Q: The target is a monooxygenase from Thermobifida fusca: MGDDEEEYHGTVTAVFDETEVTVTAHLAGHFDPLSGEYRWTGRLVADPELDRLFRQGQRAVLLRTPEGYAGKGELVEVNVWGGYRVRGRGRPPFAVPELSAEEI

The starting design is an antibody Fv: VH: EVQLLESGGGLVQPGGSLRLSCAASGFTFSSSDMSWVRQAPGKGLEWVSAITSGEGRTYYADSVKGRFTISRDNSKNTLYLQMNSLRAEDTAVYYCVKLEVDRDAGYPTRLDSWGRGTTVTVSS VL: QSVLTQPPSVSEAPGQRVTIACSGSSSNIVLGYVSWYQQLPGKAPTLLIYYNNKRPSGVSDRFSGSKSGTSASLAISGLQSEDEADYYCAAWDIDEDLIVFGGGTKVTVL

Here is the predicted structure of the unmutated complex.
Amino acid sequence: MGDDEEEYHGTVTAVFDETEVTVTAHLAGHFDPLSGEYRWTGRLVADPELDRLFRQGQRAVLLRTPEGYAGKGELVEVNVWGGYRVRGRGRPPFAVPELSAEEI
Amino acid sequence: EVQLLESGGGLVQPGGSLRLSCAASGFTFSSSDMSWVRQAPGKGLEWVSAITSGEGRTYYADSVKGRFTISRDNSKNTLYLQMNSLRAEDTAVYYCVKLEVDRDAGYPTRLDSWGRGTTVTVSS
Amino acid sequence: QSVLTQPPSVSEAPGQRVTIACSGSSSNIVLGYVSWYQQLPGKAPTLLIYYNNKRPSGVSDRFSGSKSGTSASLAISGLQSEDEADYYCAAWDIDEDLIVFGGGTKVTVL
């Protein structure tokens, strides 16, 4: 059971259809045994360009990290302080250390 | 020095209403995000409501949504909580709180300063 | 029914070290910054620790915070009688979009 929590705190490039936005993100993920997929979630820090894109209806986003990882996600909602909740399935935009099979 | 002084608590019957006030001083009230936190007797802390400094966006815990209204008057440096349709479960000490919201976080990162609280008792 | 889990009480002799655990989840402890509050008997809470491990001006360096995975910890070294209080952890929860609290831990100095 690979129930480890992985996390990322740092810069991401949020890629939309026509534009890219560089923001700070706090992300975490884990393997979900019920769905059989890796799941990840987090928050993008408030940014005026991100707000404009969200108001225009943009939801699908590709997150890239400086380390070269990329993950497809979805902007879900904005809180009253302007932070955006993001989530995704499958490959995350951050490193996932391999869980040793011997530990099972 | 930040000072927050709550008033307006008291004894009220179920279904009744109260309006809490919080007088603020020692900081720029109009540019600060504010909140109400409550503590039922012998219990822990519950975040009740918040209001931002700018557009005055509001947040409410599910337990009070539709019954409580947070507001502010920046000309008087005063935060309010209008409490309607009060229930026994609303019995608590209510604290006025100054929030800190850091740009790098995108949410309140701490409950920076607290008033001394005002007691609300909802009882027959 | 606190979202964050703390032991109800801990006790130690004066001068000793006590540690308070705060257990949460990826939606709060992992993704959010942890803060701690001290509530002396009959008083309002006051900020003790923020950003997981930072002390506000005026808070003794006997208090320290840490965080690992889904758990956070407050340590009090050199325990003194004036440290008898309730201690609460808190963090932002991204699923609930609110600040969640632990249930509180009563510290008793023996």
């Amino acid at each position: 059971m690979g129930d480890d929590e992985e996390e990322y705190h740092g810069t991401v490039t949020a890629v939309f259809d026509e534009t890219e936005v560089t923001v700070t993100a706090h992300l975490a993920g884990h393997f979900d045994p019920l769905s059989g997929e890796y799941r990840w979630t987090g928050r993008l820090v408030a940014d005026p360009e991100l707000d404009r894109l969200f108001r225009q209806g943009q939801r699908a986003v590709l997150l890239r990290t400086p380390e070269g990882y990329a993950g497809k996600g979805e902007l879900v909602e904005v809180n009253v302080w302007g932070g955006y909740r993001v989530r995704g399935r499958g490959r995350p935009p951050f490193a996932v250390p391999e869980l040793s099979a011997e530990e099972i | 020095e930040v000072q927050l002084l709550e008033s307006g608590g008291g004894l009220v019957q179920p279904g009744g209403s109260l309006r809490l006030s919080c007088a603020a001083s020692g900081f720029t009230f109009s540019s600060s995000d504010m909140s109400w936190v409550r503590q039922a007797p012998g219990k822990g802390l519950e975040w009740v409501s918040a209001i931002t400094s700018g557009e005055g966006r509001t947040y409410y815990a599910d337990s009070v949504k539709g019954r409580f209204t947070i507001s502010r008057d920046n000309s008087k440096n005063t935060l309010y909580l209008q409490m309607n349709s009060l229930r026994a479960e609303d019995t608590a000490v209510y604290y006025c709180v100054k929030l800190e919201v850091d740009r790098d976080a995108g949410y309140p990162t701490r409950l920076d300063s607290w008033g001394r609280g005002t007691t609300v008792t909802v009882s027959s | 029914q606190s979202v964050l889990t703390q032991p109800p009480s801990v006790s130690e002799a004066p001068g000793q070290r006590v540690t308070i655990a705060c257990s949460g989840s990826s939606s709060n402890i992992v993704l959010g910054y942890v803060s701690w509050y001290q509530q002396l008997p009959g008083k309002a809470p006051t900020l003790l620790i923020y950003y997981n491990n930072k002390r506000p001006s005026g808070v003794s360096d006997r208090f320290s915070g840490s965080k690992s995975g889904t758990s956070a910890s407050l340590a009090i070294s050199g325990l003194q009688s004036e440290d008898e209080a309730d201690y609460y952890c808190a963090a932002w929860d991204i699923d609930e979009d609110l600040i969640v609290f632990g249930g509180g831990t009563k510290v008793t100095v023996l």

How does it sit?

A: The structures and binding effects here are computed predictions, not measurements. Numbering is sequential along each chain; binder residues are marked heavy or light, and unmarked ones are the target's.

W81, on a target loop, lies against heavy W47, A50, T52, V101 and P108 and light W92, and hydrogen-bonds to heavy D33. Light L31 and I94 rest on strands around G42. Light D95 and D97 form salt bridges with R85 and R43, respectively.

Q: Light D97 pairs with R43 but also sits near E77. Is the target predicted to be bound less tightly after light D97Q?

A: No, far more tightly, and this candidate becomes the incumbent, the design that further edits build on. The glutamine lies against E77 and hydrogen-bonds to N79. Relief of charge repulsion probably outweighs the lost salt bridge.

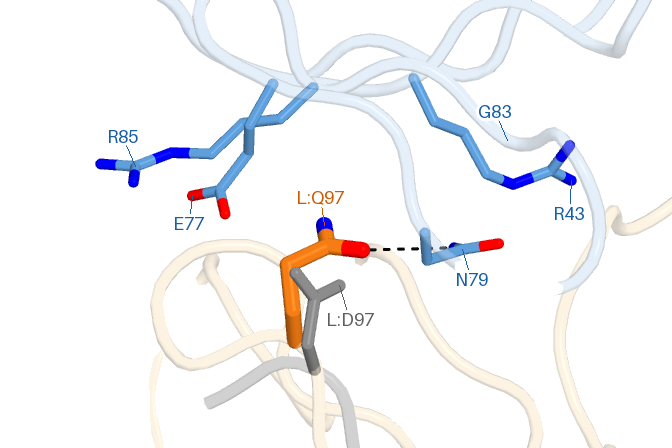
Light D97Q, old side chain gray and new orange, with target R43, E77 and N79 in blue. Throughout, dashed lines are the polar contacts of just the one model drawn; only those that persist from model to model count as bonds in the text.

Q: Light I94L/D95T/Q97R changes residues touching G42, R43, R85 and E77. Is the prediction better, worse or a tie?

A: Far worse. The leucine keeps the same neighbours and the arginine pairs with E77, but the threonine only grazes E77 and R85. A more positive loop may suit the nearby target arginines poorly, though no edit is isolated.

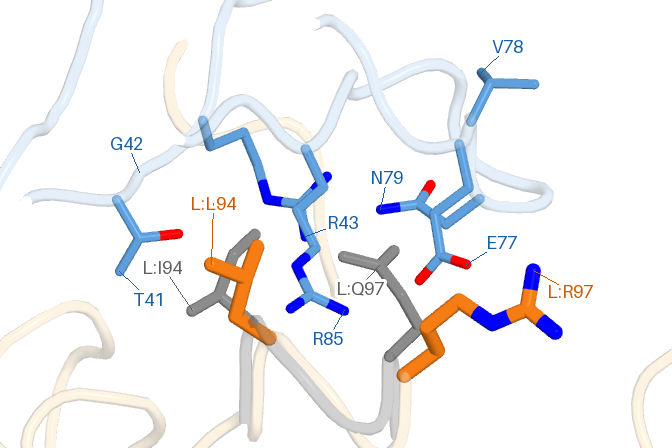
Light I94L/Q97R with G42, R43, E77 and R85.

Q: Heavy Y107 leans on R43. Which is predicted to bind more strongly, heavy Y107I or the incumbent?

A: The incumbent. Isoleucine still reaches R43, but hydrogen bonds elsewhere to R43, H26 and N79 disappear, despite some new contacts. The flat ring may support the arginine better than a branched side chain does.

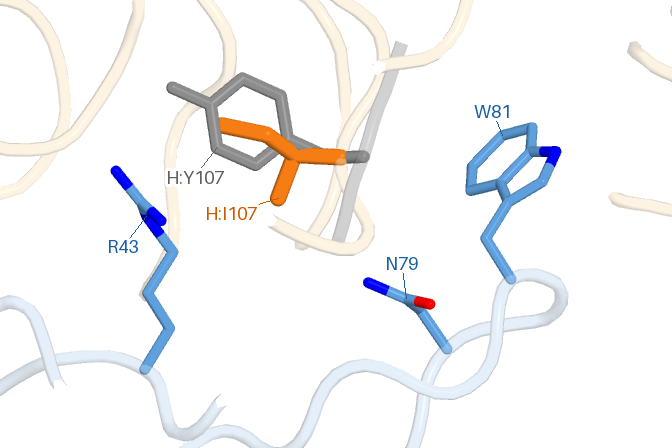
Heavy Y107I with R43, N79 and W81.

Q: Light K54 has no lasting contact with the target. Should we expect looser binding after light K54Q?

A: No, predicted binding is about the same, so the incumbent stays. Light S26 gains a hydrogen bond to E5, but the glutamine remains off the interface, which probably explains the tie.

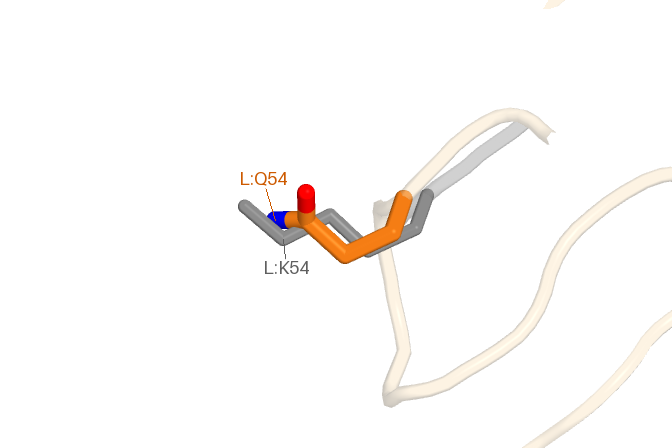
Light K54Q, with no target residue close enough to draw.

Q: Heavy D33 hydrogen-bonds to W81, heavy L99 grazes it, and light I94 touches G42, R43 and R85. How would you tag heavy D33W/L99R with light I94M: better, worse or tie?

A: Far worse in the prediction, with no reliable placement from which to read contacts. Added bulk and positive charge may disrupt the pocket around W81, but the edits cannot be separated.

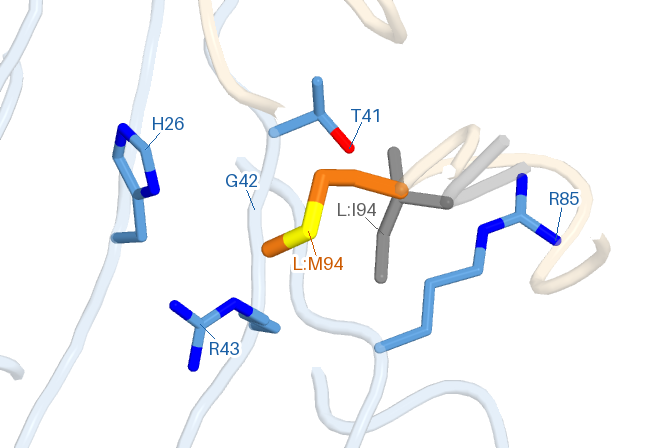
Light I94M laid onto the earlier design's pose, with G42, R43 and R85.

Q: Light P56 makes no stable target contact. How does light P56A rank against the incumbent?

A: They look equivalent in predicted binding, and the edit is dropped. Heavy G106 gains a backbone hydrogen bond with G83, but the alanine seems too remote to matter.

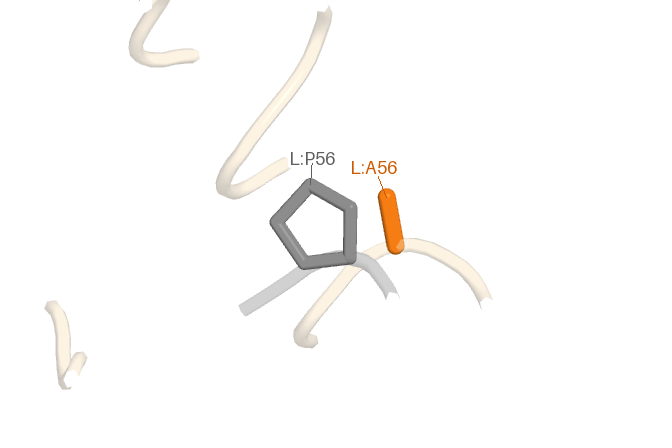
Light P56A, with no target residue near enough to show.

Q: Heavy Y59 has no steady partner, heavy V101 touches W81, and light V30 touches E5 and E7. Does predicted binding weaken with heavy Y59T/V101I and light V30I?

A: No, it strengthens, and this becomes the incumbent. Heavy T59 and I101 both meet W81, while light I30 keeps its neighbours and adds a backbone hydrogen bond to H26. A snugger fit around W81 is plausible, but the credit belongs to the group.

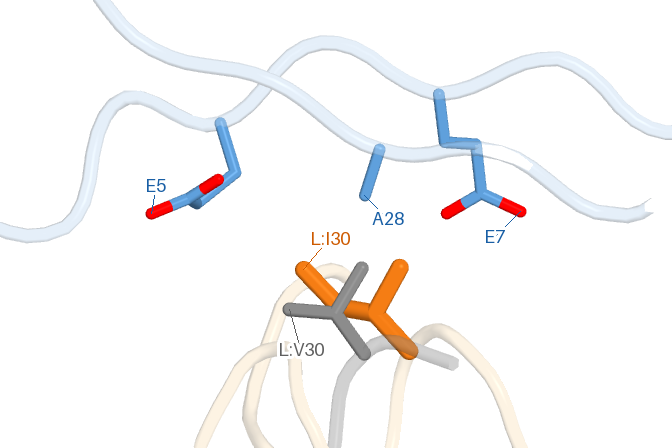
Light V30I with E5, E7 and A28.

Q: Heavy I101 touches W81, heavy G106 makes a backbone hydrogen bond to N79, and light L31 nestles among H26, L27, A28, T41 and G42. Better, worse or tie for heavy I101F/G106V with light L31Y?

A: Predicted to be far worse, and no trustworthy binding arrangement emerges. Each edit enlarges a residue already against the target, so crowding is a likely cause.

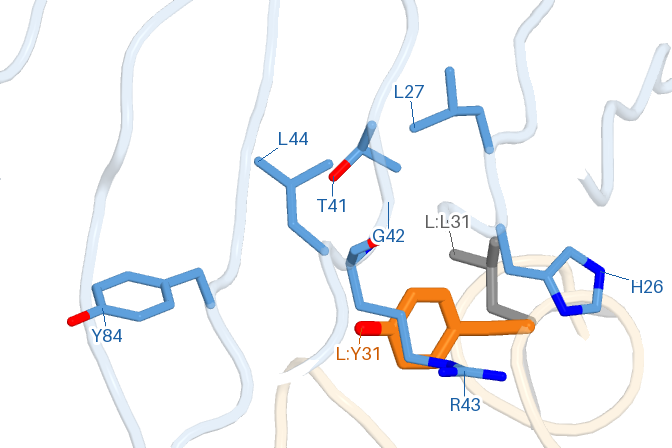
Light L31Y laid onto the earlier design's pose, with H26, L27, T41 and G42.

Q: Heavy Y107 and light I94 both touch R43, and light D95 pairs with R85. Which should bind more strongly, the incumbent or heavy Y107K with light I94L/D95K?

A: The incumbent, by a large predicted margin. Heavy K107 and light L94 lose R43, and light K95 only brushes E77 and R85. Lysines probably fare badly beside these arginines, although the leucine may contribute.

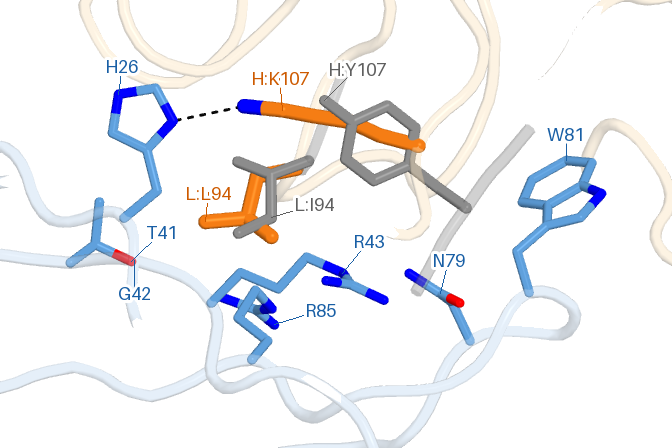
Light I94L and heavy Y107K with H26, G42, R43 and R85.

Q: Heavy R57 touches V80, heavy D104 skims R43 and V45, and light I94 covers G42, R43 and R85. Is a looser hold expected from heavy R57S/D104I with light I94L?

A: Yes, predicted binding is weaker. The serine keeps V80 and the isoleucine skims V45 and A46, but the leucine trades R43 for T41. Backbone hydrogen bonds to R43 and H26 also vanish, suggesting poorer seating on the strands.

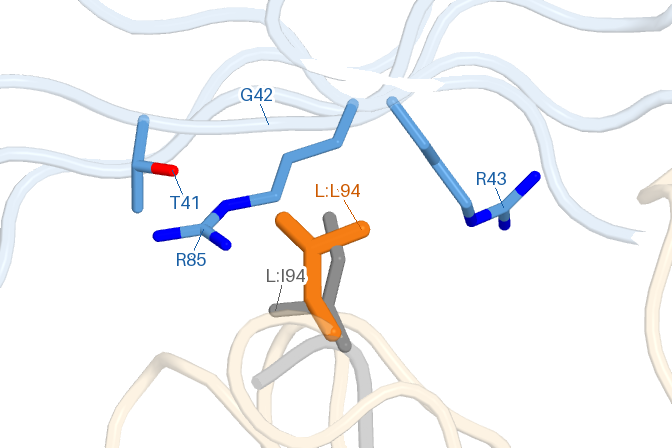
Light I94L with T41, G42, R43 and R85.

Q: Heavy E55 and R110 lack stable target contacts, while light D95 has its salt bridge to R85. Is heavy E55R/R110H with light D95E better, worse or a tie?

A: Better in the prediction, making it the incumbent. Neither new heavy residue engages the target, and the glutamate merely grazes E77 and R85, so the salt bridge appears dispensable. Elsewhere, contacts form with V80, W81 and G83 as others to R43, E5 and H26 go. The contacts do not clearly explain the gain.

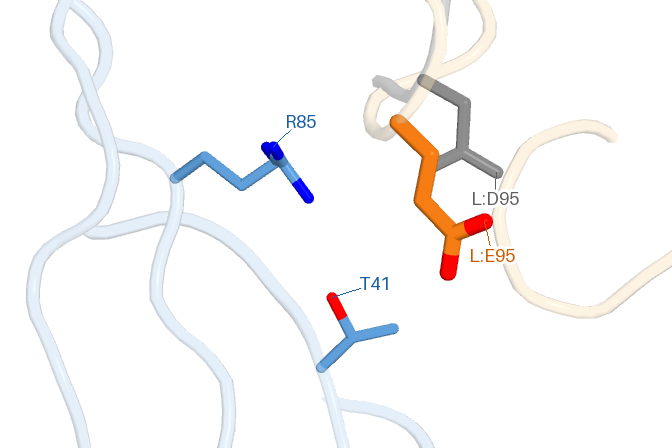
Light D95E with T41 and R85.

Q: Heavy D104 now just brushes V45. Which ranks higher in predicted binding, heavy D104I alone or the incumbent?

A: Neither, so the incumbent stays. Isoleucine only skims V45 and A46, probably burying too little surface to help.

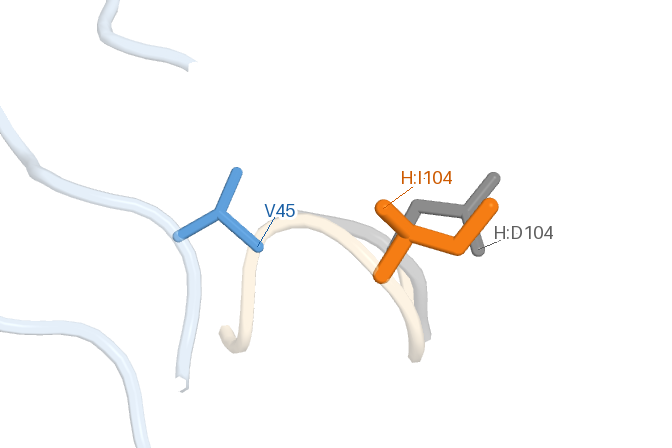
Heavy D104I with V45.

Q: Heavy R103 has a glancing contact with W81. Does heavy R103Y loosen the modelled binding?

A: No, it is predicted to be about as tight, and the edit is not kept. The tyrosine finds no lasting partner, suggesting this side chain contributes little.

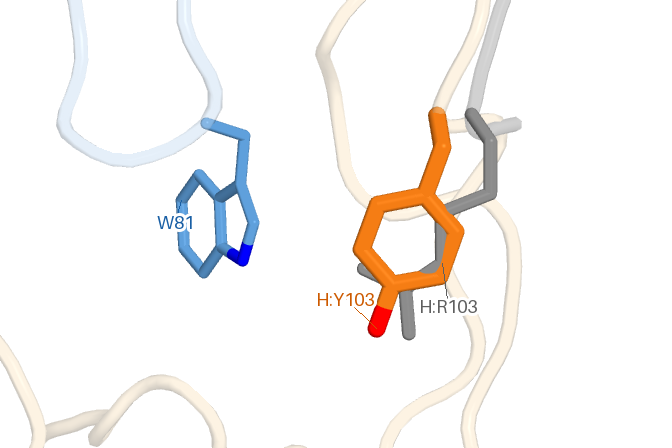
Heavy R103Y with W81.

Q: Heavy D104 grazes V45, and light N53 and P56 are off the interface. Which tag fits heavy D104I with light N53D/P56A?

A: A predicted tie, leaving the incumbent in place. The isoleucine again brushes V45 and A46, and the new light residues stay unengaged, so all seem peripheral.

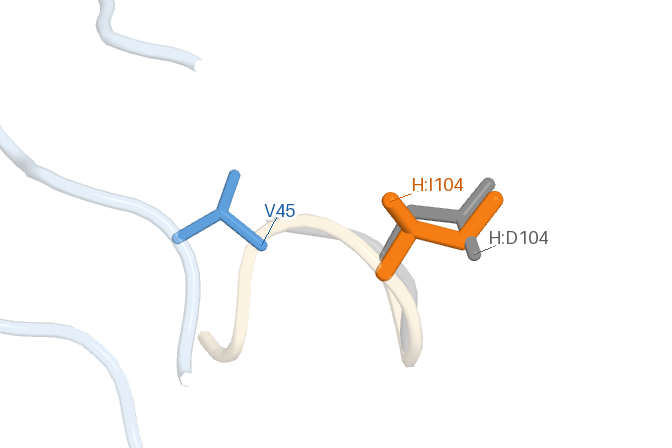
Heavy D104I beside V45.

Q: Light K54 still has no steady partner. How does light K54Q rank against the present incumbent?

A: They look equivalent in computed binding, and the lysine stays. Glutamine likewise seems out of the target's reach.

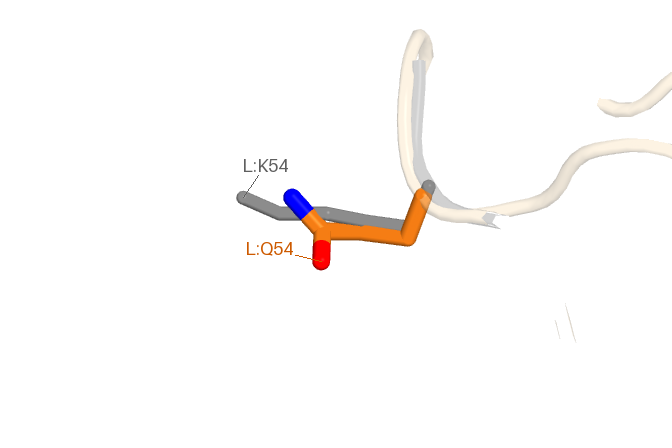
Light K54Q, with no target residue within drawing distance.

Q: Which design is best overall?

A: The one carrying heavy E55R/Y59T/V101I/R110H and light V30I/D95E/D97Q: VH: EVQLLESGGGLVQPGGSLRLSCAASGFTFSSSDMSWVRQAPGKGLEWVSAITSGRGRTTYADSVKGRFTISRDNSKNTLYLQMNSLRAEDTAVYYCVKLEIDRDAGYPTHLDSWGRGTTVTVSS VL: QSVLTQPPSVSEAPGQRVTIACSGSSSNIILGYVSWYQQLPGKAPTLLIYYNNKRPSGVSDRFSGSKSGTSASLAISGLQSEDEADYYCAAWDIEEQLIVFGGGTKVTVL

It is predicted to bind far better than the start, with a confidently modelled interface.

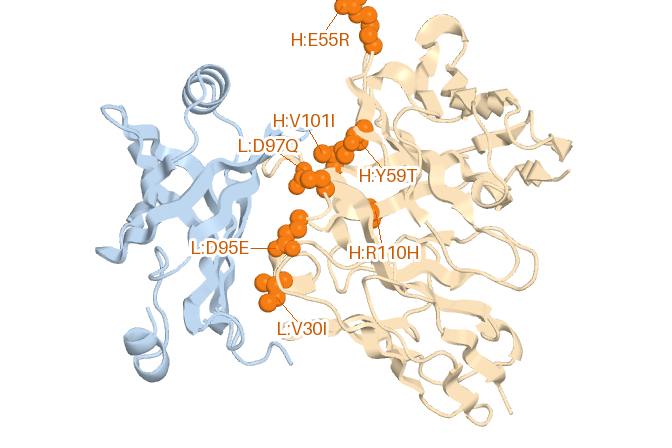
The final complex, target pale blue and binder pale orange, with side chains that differ from the start as orange spheres.

Q: What does this target want from a binder?

A: The predictions favor enclosing W81 with small or aliphatic side chains at heavy A50, T52, T59, L99, I101 and P108, alongside the ring of light W92 and a hydrogen bond from heavy D33. On the strands, they favor aliphatic light I30, L31 and I94, aromatic heavy Y107 against R43, and heavy G106, whose backbone bonds to N79 and G83.

The clearest single lesson is neutral, polar glutamine at light 97, beside E77. An acidic residue at light 95 seems preferred even without a salt bridge, though that rests on combined edits. With the same caution, the predictions argue against leucine at light 94, extra positive charge near R43 and R85, and bulky replacements in the W81 pocket or at light 31.